# Substitutions in a minibinder against a methyltransferase domain

A protein surface built largely from alanine, glycine, proline and aromatic residues offers few charged partners, so a binder must work mainly with nonpolar side chains and exposed backbone. Such a site, on a methyltransferase small domain-containing protein from Gammaproteobacteria, was the target of a 76-residue helical minibinder.

Target sequence: MFGAGRIDAGSAMLAACMPAFFAGFDRAPRSLLDLGCGYGYLSVCAGGFGFERIVATDNCAAAIEACKKNAATSGLPIEVIADDCAGSIRDPFDVVLCNPPFHRGFKADSRLGLRFLQTAANRLKPHGQALFVVNQFIPLEKLAASYFESLEVIARDPSFKLMTLSRPRLRY

Starting binder: LSPDEQEILALQRKHGAAEAAFQKRLAKLEKLFDDTPGGADKEAVQFEIVMLLVRHFRGQYLILRAIKAIRKRMAQ

Modelled complex:
């Protein structure tokens, strides 16, 4: 379906919050980046909200191939780009969605997770918002503080927490 | 209750009912996908799941926007 198995539970929690998240904008957001898109589940879920541009990006070749198929089959205008942490994607976005690759134990994967946080901050418009889902063991509030001035946990269950990140701190 | 407050409550009930119907339909389609061998039939089930996701989340968004518009009107 979306990959080799069922829909990822963290991604499902993020998608369930999309209606309220997008309704909260004073002006309807026009551009969306799905950072680490996997097989394209979040991009597909976002497809009906009237975005002018949806970009889905991942560095995994198998994920990108599946994401292209899901986008094509659905007829949704999703740009699917194979890239290492959005390295070639320069334009800023109103929204960044991310289910970043943190592991339990929070060891070597902290560096990769920080790259996703930094990338999200650098690819947001000044008034844009990022929506991240992580395992609740991940101290995303602490990790994200270096990249964003505003952080809010908007949903949580025993496994996951969903966070909005805004007012990105720009690097020079 | 004012007419605006009655409208908000009706929209909230519609939002909740649509969420329940969505979860039930998605579970059925996911089981059908798992039970369907590969090929054109499995691709058709995948298409139905994709369209269900798109329609549901758009529908929920439109309801919440309608509630927001009513509340904004009431605050004037």
């Amino acid at each position: 379906m979306f990959g080799a198995g069922r829909i990822d539970a963290g991604s499902a929690m993020l998608a369930a919050c999309m209606p309220a998240f997008f309704a909260g904008f004073d002006r309807a957001p026009r551009s969306l980046l799905d950072l680490g898109c996997g097989y394209g589940y979040l991009s597909v879920c976002a497809g009906g909200f009237g975005f002018e541009r949806i970009v889905a990006t991942d560095n995994c070749a198998a994920a990108i191939e599946a994401c292209k198929k899901n986008a094509a089959t659905s007829g949704l205008p999703i740009e699917v780009i194979a890239d290492d942490c959005a390295g070639s994607i320069r334009d800023p976005f109103d929204v960044v969605l991310c289910n970043p690759p943190f592991h339990r134990g929070f060891k070597a994967d902290s560096r990769l997770g920080l790259r996703f946080l930094q990338t999200a901050a650098n690819r947001l418009k000044p008034h844009g918002q990022a929506l991240f889902v992580v395992n609740q063991f991940i101290p995303l509030e602490k990790l994200a503080a270096s990249y964003f001035e505003s952080l809010e946990v908007i949903a949580r269950d025993p496994s996951f927490k969903l966070m909005t990140l805004s007012r990105p701190r720009l690097r020079y | 209750l004012s007419p605006d407050e009655q409208e908000i409550l009706a929209l909230q009930r519609k939002h909740g009912a649509a969420e329940a119907a969505f979860q039930k339909r998605l579970a059925k389609l996911e089981k059908l996908f798992d039970d369907t061998p590969g090929g054109a039939d499995k691709e058709a089930v995948q298409f139905e799941i994709v369209m269900l996701l798109v329609r549901h989340f758009r529908g929920q968004y439109l309801i919440l926007r309608a509630i927001k518009a009513i509340r904004k009107r009431m605050a004037q």

Binding was never measured; all structures and outcomes here were computed predictions. At each step, a script made substitutions in the current lead, the best design up to that point.

Step 1. V54A and Y61D changed binder helix 2, where V54 grazed target V44, G48 and L76, and Y61 lay against target P19, F22, A23 and F49. The predicted effect was strongly unfavorable for binding. D61 kept only target F49, and binder Q46 and R58 lost their hydrogen bonds. Putting a charge in a nonpolar patch was probably costly, although V54A may have contributed.

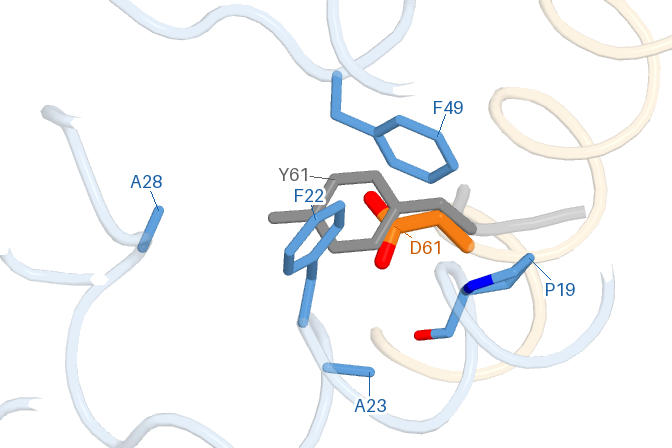
Y61D, with the old side chain gray, the new one orange, and target P19, F22, A23, A28 and F49 blue. Dashes in these pictures mark polar contacts in a single prediction; the description keeps to bonds found in a majority of the models.

Step 2. A44E replaced a helix 2 alanine that had no steady contact with the target. The variant was expected to bind about as tightly as the current lead. The glutamate found no partner either, which likely explained the result.

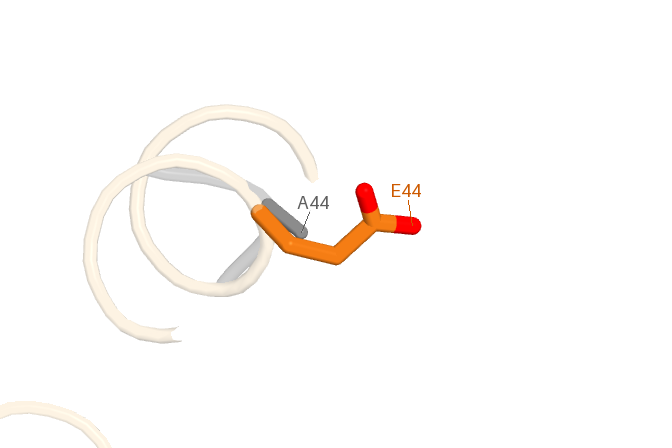
A44E, with no target residue near enough to draw.

Step 3. K68E reversed the charge of a helix 2 lysine that hydrogen-bonded to the backbone of target A23 and F25. According to the prediction, the binder became worse at holding the target. E68 only brushed target A23, presumably because a carboxylate cannot donate hydrogen bonds to backbone carbonyls.

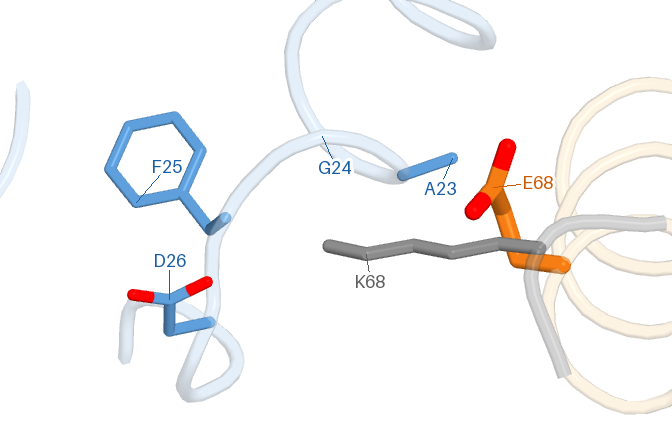
K68E beside target A23, G24, F25 and D26.

Step 4. I49M and R65K altered helix 2 residues resting on target M1 and A23, respectively. Together they made modelled binding little different. M49 let go of target M1, while K65 stayed on target A23, suggesting that the former contact was dispensable.

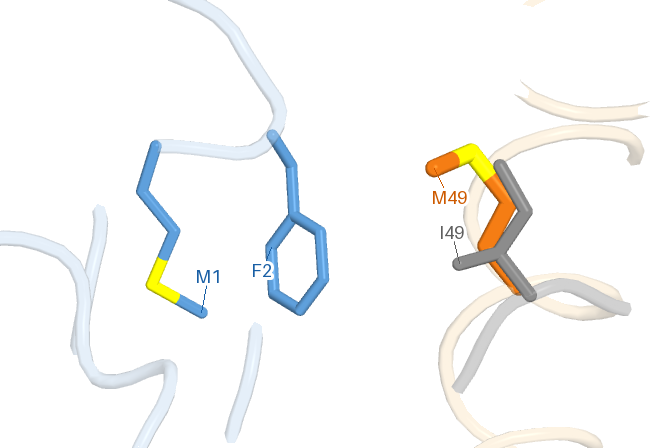
I49M near target M1 and F2.

Step 5. R58T shortened a helix 2 residue that lay on target G48 and hydrogen-bonded to its backbone. The prediction flagged it as probably looser than the current lead. T58 kept both interactions, so the contacts did not explain the loss. One possibility is that threonine, branched at its beta carbon, suited the helix poorly.

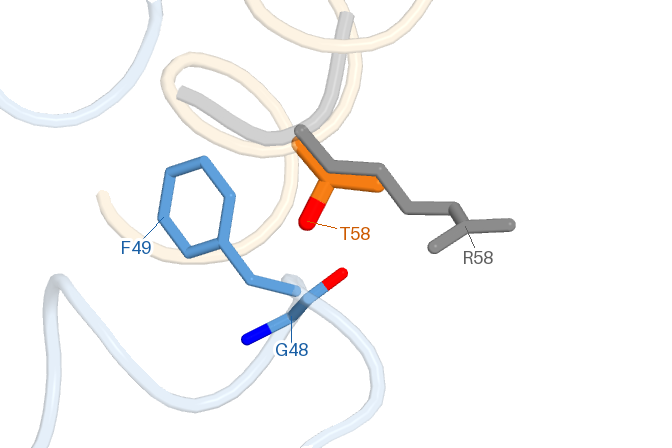
R58T beside target G48 and F49.

Step 6. R58L and R65L replaced the binder arginines on target G48 and A23. With both introduced, binding was predicted to stay about the same. Each leucine kept the packing, but the hydrogen bond to target G48 disappeared, hinting that it was not essential.

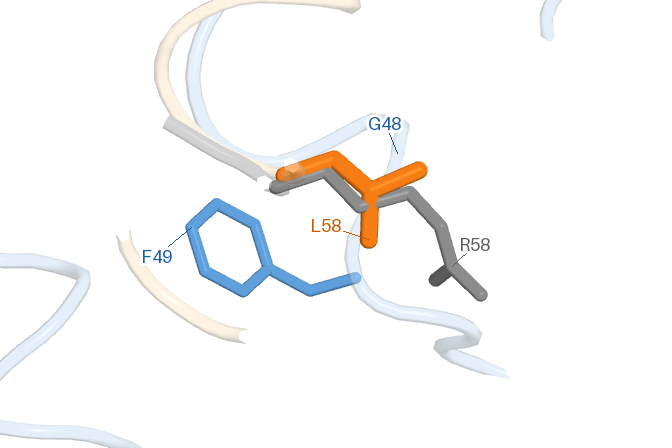
R58L beside target G48 and F49.

Step 7. A20K added a charge to binder helix 1, at a position without lasting target contact. The computed effect was neutral for binding, probably because the lysine also stayed clear of the target. The starting design remained the current lead.

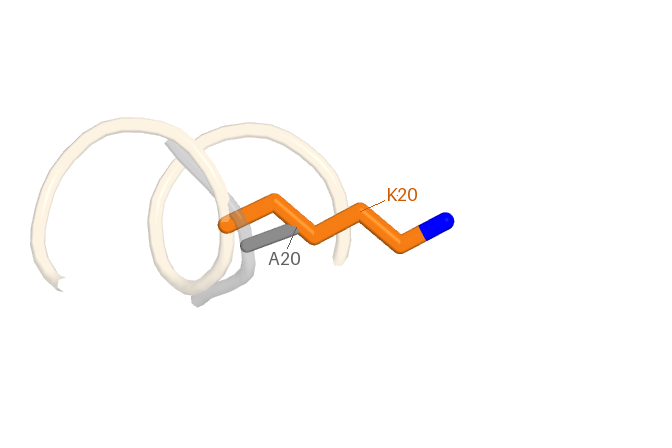
A20K, with no target residue within drawing distance.

Step 8. Y61F removed the hydroxyl from the ring lying against target P19, F22, A23 and F49. The variant was expected to bind more tightly, and it became the current lead. F61 kept all those neighbors. Binder K68 traded its backbone hydrogen bond from target A23 to G24 and gained a salt bridge with target D26. A less polar ring may have suited the patch, or the benefit may have come through the lysine.

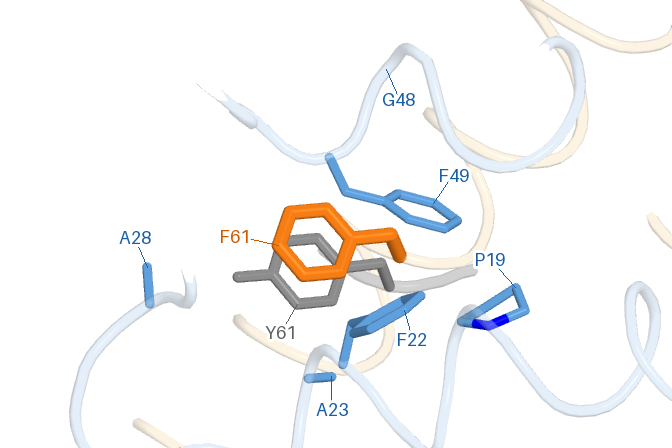
Y61F among target P19, F22, A23 and F49.

Step 9. F33I replaced a helix 1 ring that now rested on target G3. In the prediction, this left the binder worse at holding the target. I33 touched target M1 instead, and binder K68 no longer packed against target G24. A flat ring may cover a glycine better than a branched side chain can.

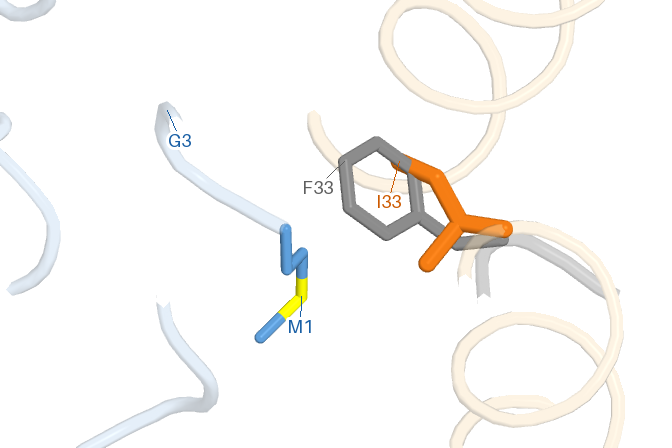
F33I near target M1 and G3.

Step 10. F61L exchanged the ring on target P19, F22, A23 and F49 for a smaller aliphatic group. It made predicted binding much weaker. L61 reached the same residues, but binder K68 lost its salt bridge with target D26, and binder V50 shifted from target T73 to V44. Hydrophobicity alone apparently did not ensure a good fit.

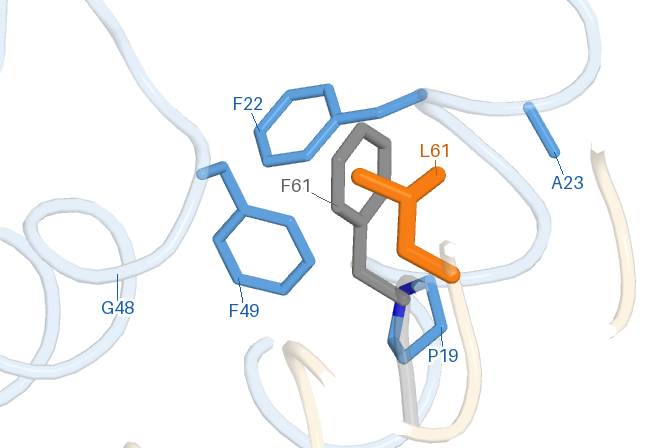
F61L among target P19, F22, A23, G48 and F49.

Step 11. F57V and F61M replaced neighboring rings on helix 2. F57 had contacted target A15, P19, C45 and F49, sharing the proline and phenylalanine with binder F61. The pair was flagged as probably far looser than the current lead. No reliable binding arrangement emerged, so new contacts could not be read. Losing both rings may have removed too much packing, but neither substitution could be blamed alone.

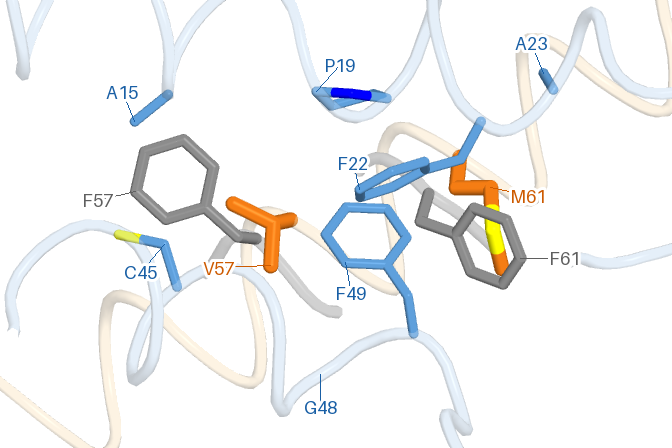
F57V and F61M with target A15, P19, F22, A23, C45 and F49.

Step 12. F33K and Q46L changed the ring on target G3 and a helix 2 glutamine hydrogen-bonded to target N70. Once they were introduced, binding was predicted to weaken. K33 bonded to the backbone of target G5, and L46 leaned on target M1. These contacts seemingly did not repay those lost, though the two effects were not separated.

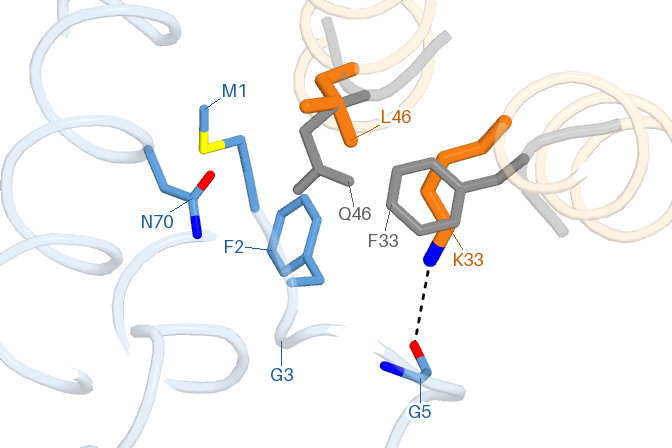
F33K and Q46L with target M1, F2, G3, G5 and N70.

Step 13. L53Q and F57M altered the middle of helix 2, where L53 touched target F2, Y41, V44 and C45, and F57 touched target A15, P19, C45 and F49. The predicted effect was favorable for binding, and both were carried forward. Q53 hydrogen-bonded to target Y41, while M57 kept the ring's partners. The binder shifted, bringing its E43 onto target A4 and moving its Q46 from target N70 to G5 and I7. The new hydrogen bond or the new seating could have supplied the gain.

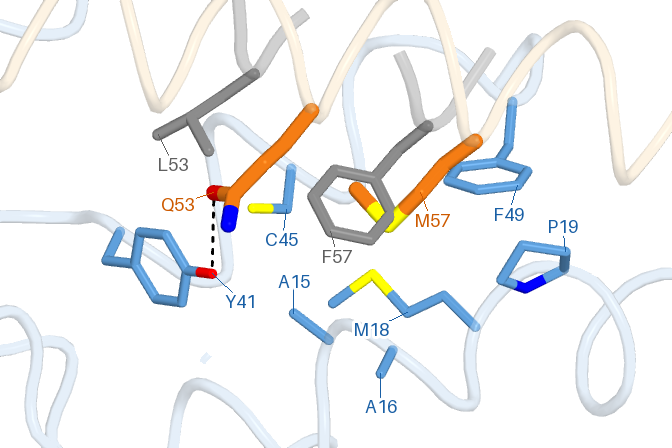
L53Q and F57M with target A15, P19, Y41, C45 and F49.

Step 14. D34E lengthened the helix 1 acid that formed a salt bridge with target R6. It made essentially no difference to computed binding and was not kept. E34 preserved the bridge, suggesting that either side chain could reach.

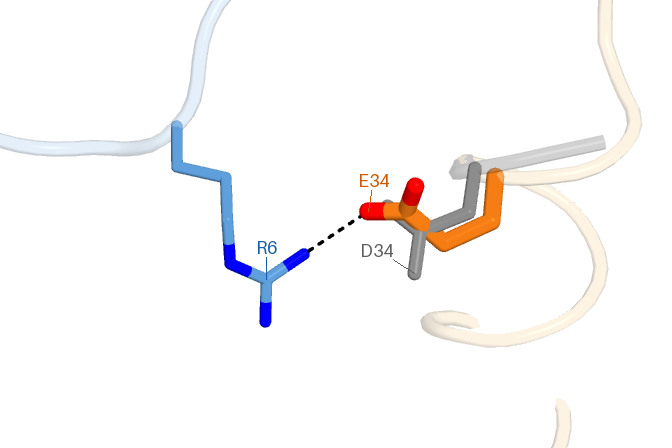
D34E beside target R6.

Step 15. F47M replaced a helix 2 ring on target M1, F2, T73 and S74, while M57F restored the ring facing target A15, P19, C45 and F49. Flagged by the prediction as probably tighter, this variant became the current lead. M47 exchanged target M1 for N70, F57 added target A16, and binder V50 gained target V44. Fuller packing was a plausible cause, but neither substitution was tested alone.

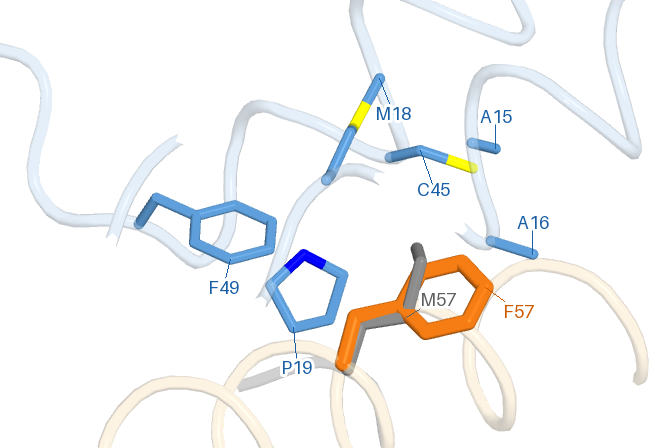
M57F among target A15, A16, P19, C45 and F49.

Step 16. R13K changed a helix 1 residue with no stable target contact, and F61Y returned the hydroxyl to the ring on target P19, F22, A23 and F49. With these introduced, binding was expected to stay about the same, and the current lead stood. Y61 kept those contacts, although binder K68 lost its bridge to target D26. The earlier advantage of phenylalanine therefore seemed to depend on the surrounding sequence.

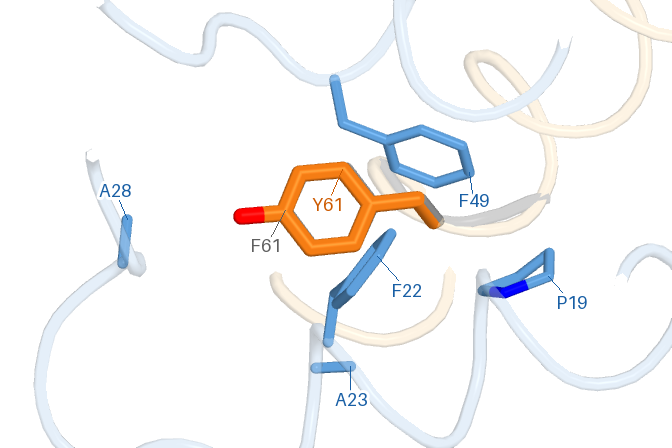
F61Y among target P19, F22, A23, A28 and F49.

Step 17. M47W enlarged the residue on target F2, N70, T73 and S74, and F61V shrank the one on target P19, F22, A23 and F49. The modelled effect was neutral for binding, and neither was kept. Both new residues retained those partners, and binder L64 gained target A23. The contacts did not explain why valine was tolerated when leucine had not been; the tryptophan or the shifted seating may have compensated.

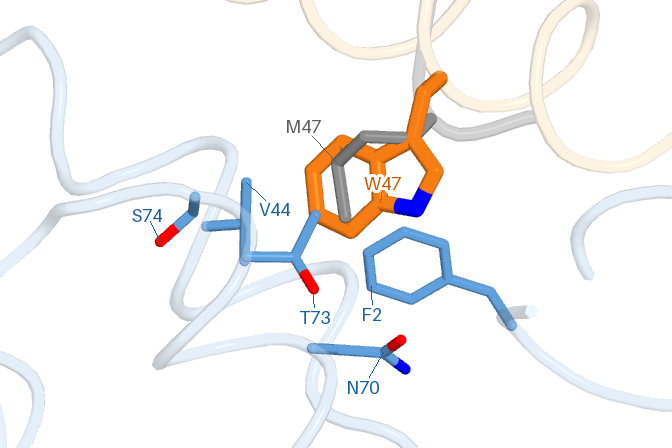
M47W among target F2, V44, N70, T73 and S74.

Step 18. R58H replaced the arginine that lay on target G48 and bonded to its backbone. The variant was expected to bind about as tightly as the current lead, which stayed in place. H58 kept the packing without the hydrogen bond, again suggesting that this bond contributed little.

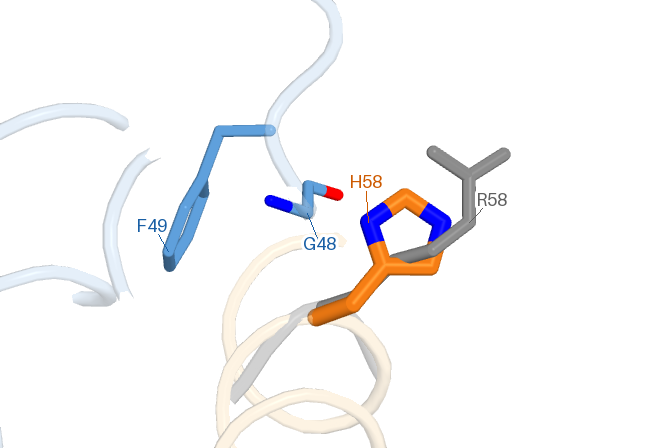
R58H beside target G48 and F49.

The best design was the one from step 15, which differed from the start by F47M, L53Q and Y61F. It was predicted to bind far better than the starting binder, with a confidently modelled interface.

Final binder: LSPDEQEILALQRKHGAAEAAFQKRLAKLEKLFDDTPGGADKEAVQMEIVMLQVRHFRGQFLILRAIKAIRKRMAQ

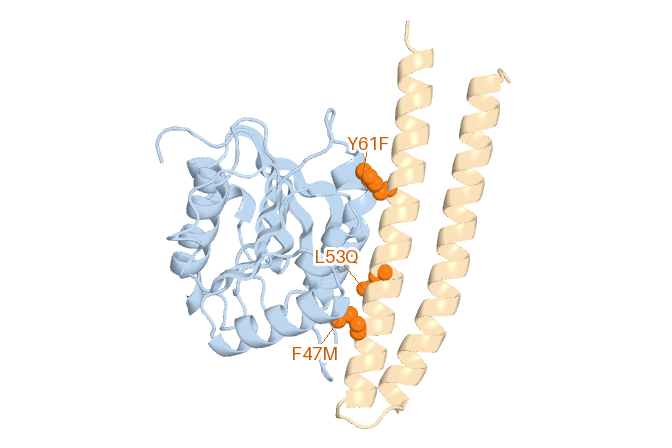
The final complex, with the target pale blue, the binder pale orange and side chains that differ from the start as orange spheres.

The predictions favored a binder whose helix 2 laid nonpolar side chains around target P19 and F49. Phenylalanines at binder positions 57 and 61 did this in the best design, flanked by Q60 and L64. Methionine at 57 and tyrosine or valine at 61 were tolerated in particular combinations. Further along the helix, the favored binder had Q53 hydrogen-bonding to target Y41, V50 against target F2, Y41 and V44, and M47 against target F2, N70, T73 and S74, although Q53 and M47 each arrived with a second substitution.

At the edges, the predictions favored phenylalanine at binder position 33 and lysine at 68, where it could reach the target backbone from A23 to F25 and the charge of D26. Either acid at binder position 34 paired with target R6, and positions 13, 20, 44, 49 and 65 accepted the changes tried. They disfavored glutamate at 68, threonine at 58, isoleucine at 33 and especially leucine at 61, along with the pairs V54A with Y61D, F57V with F61M, and F33K with Q46L.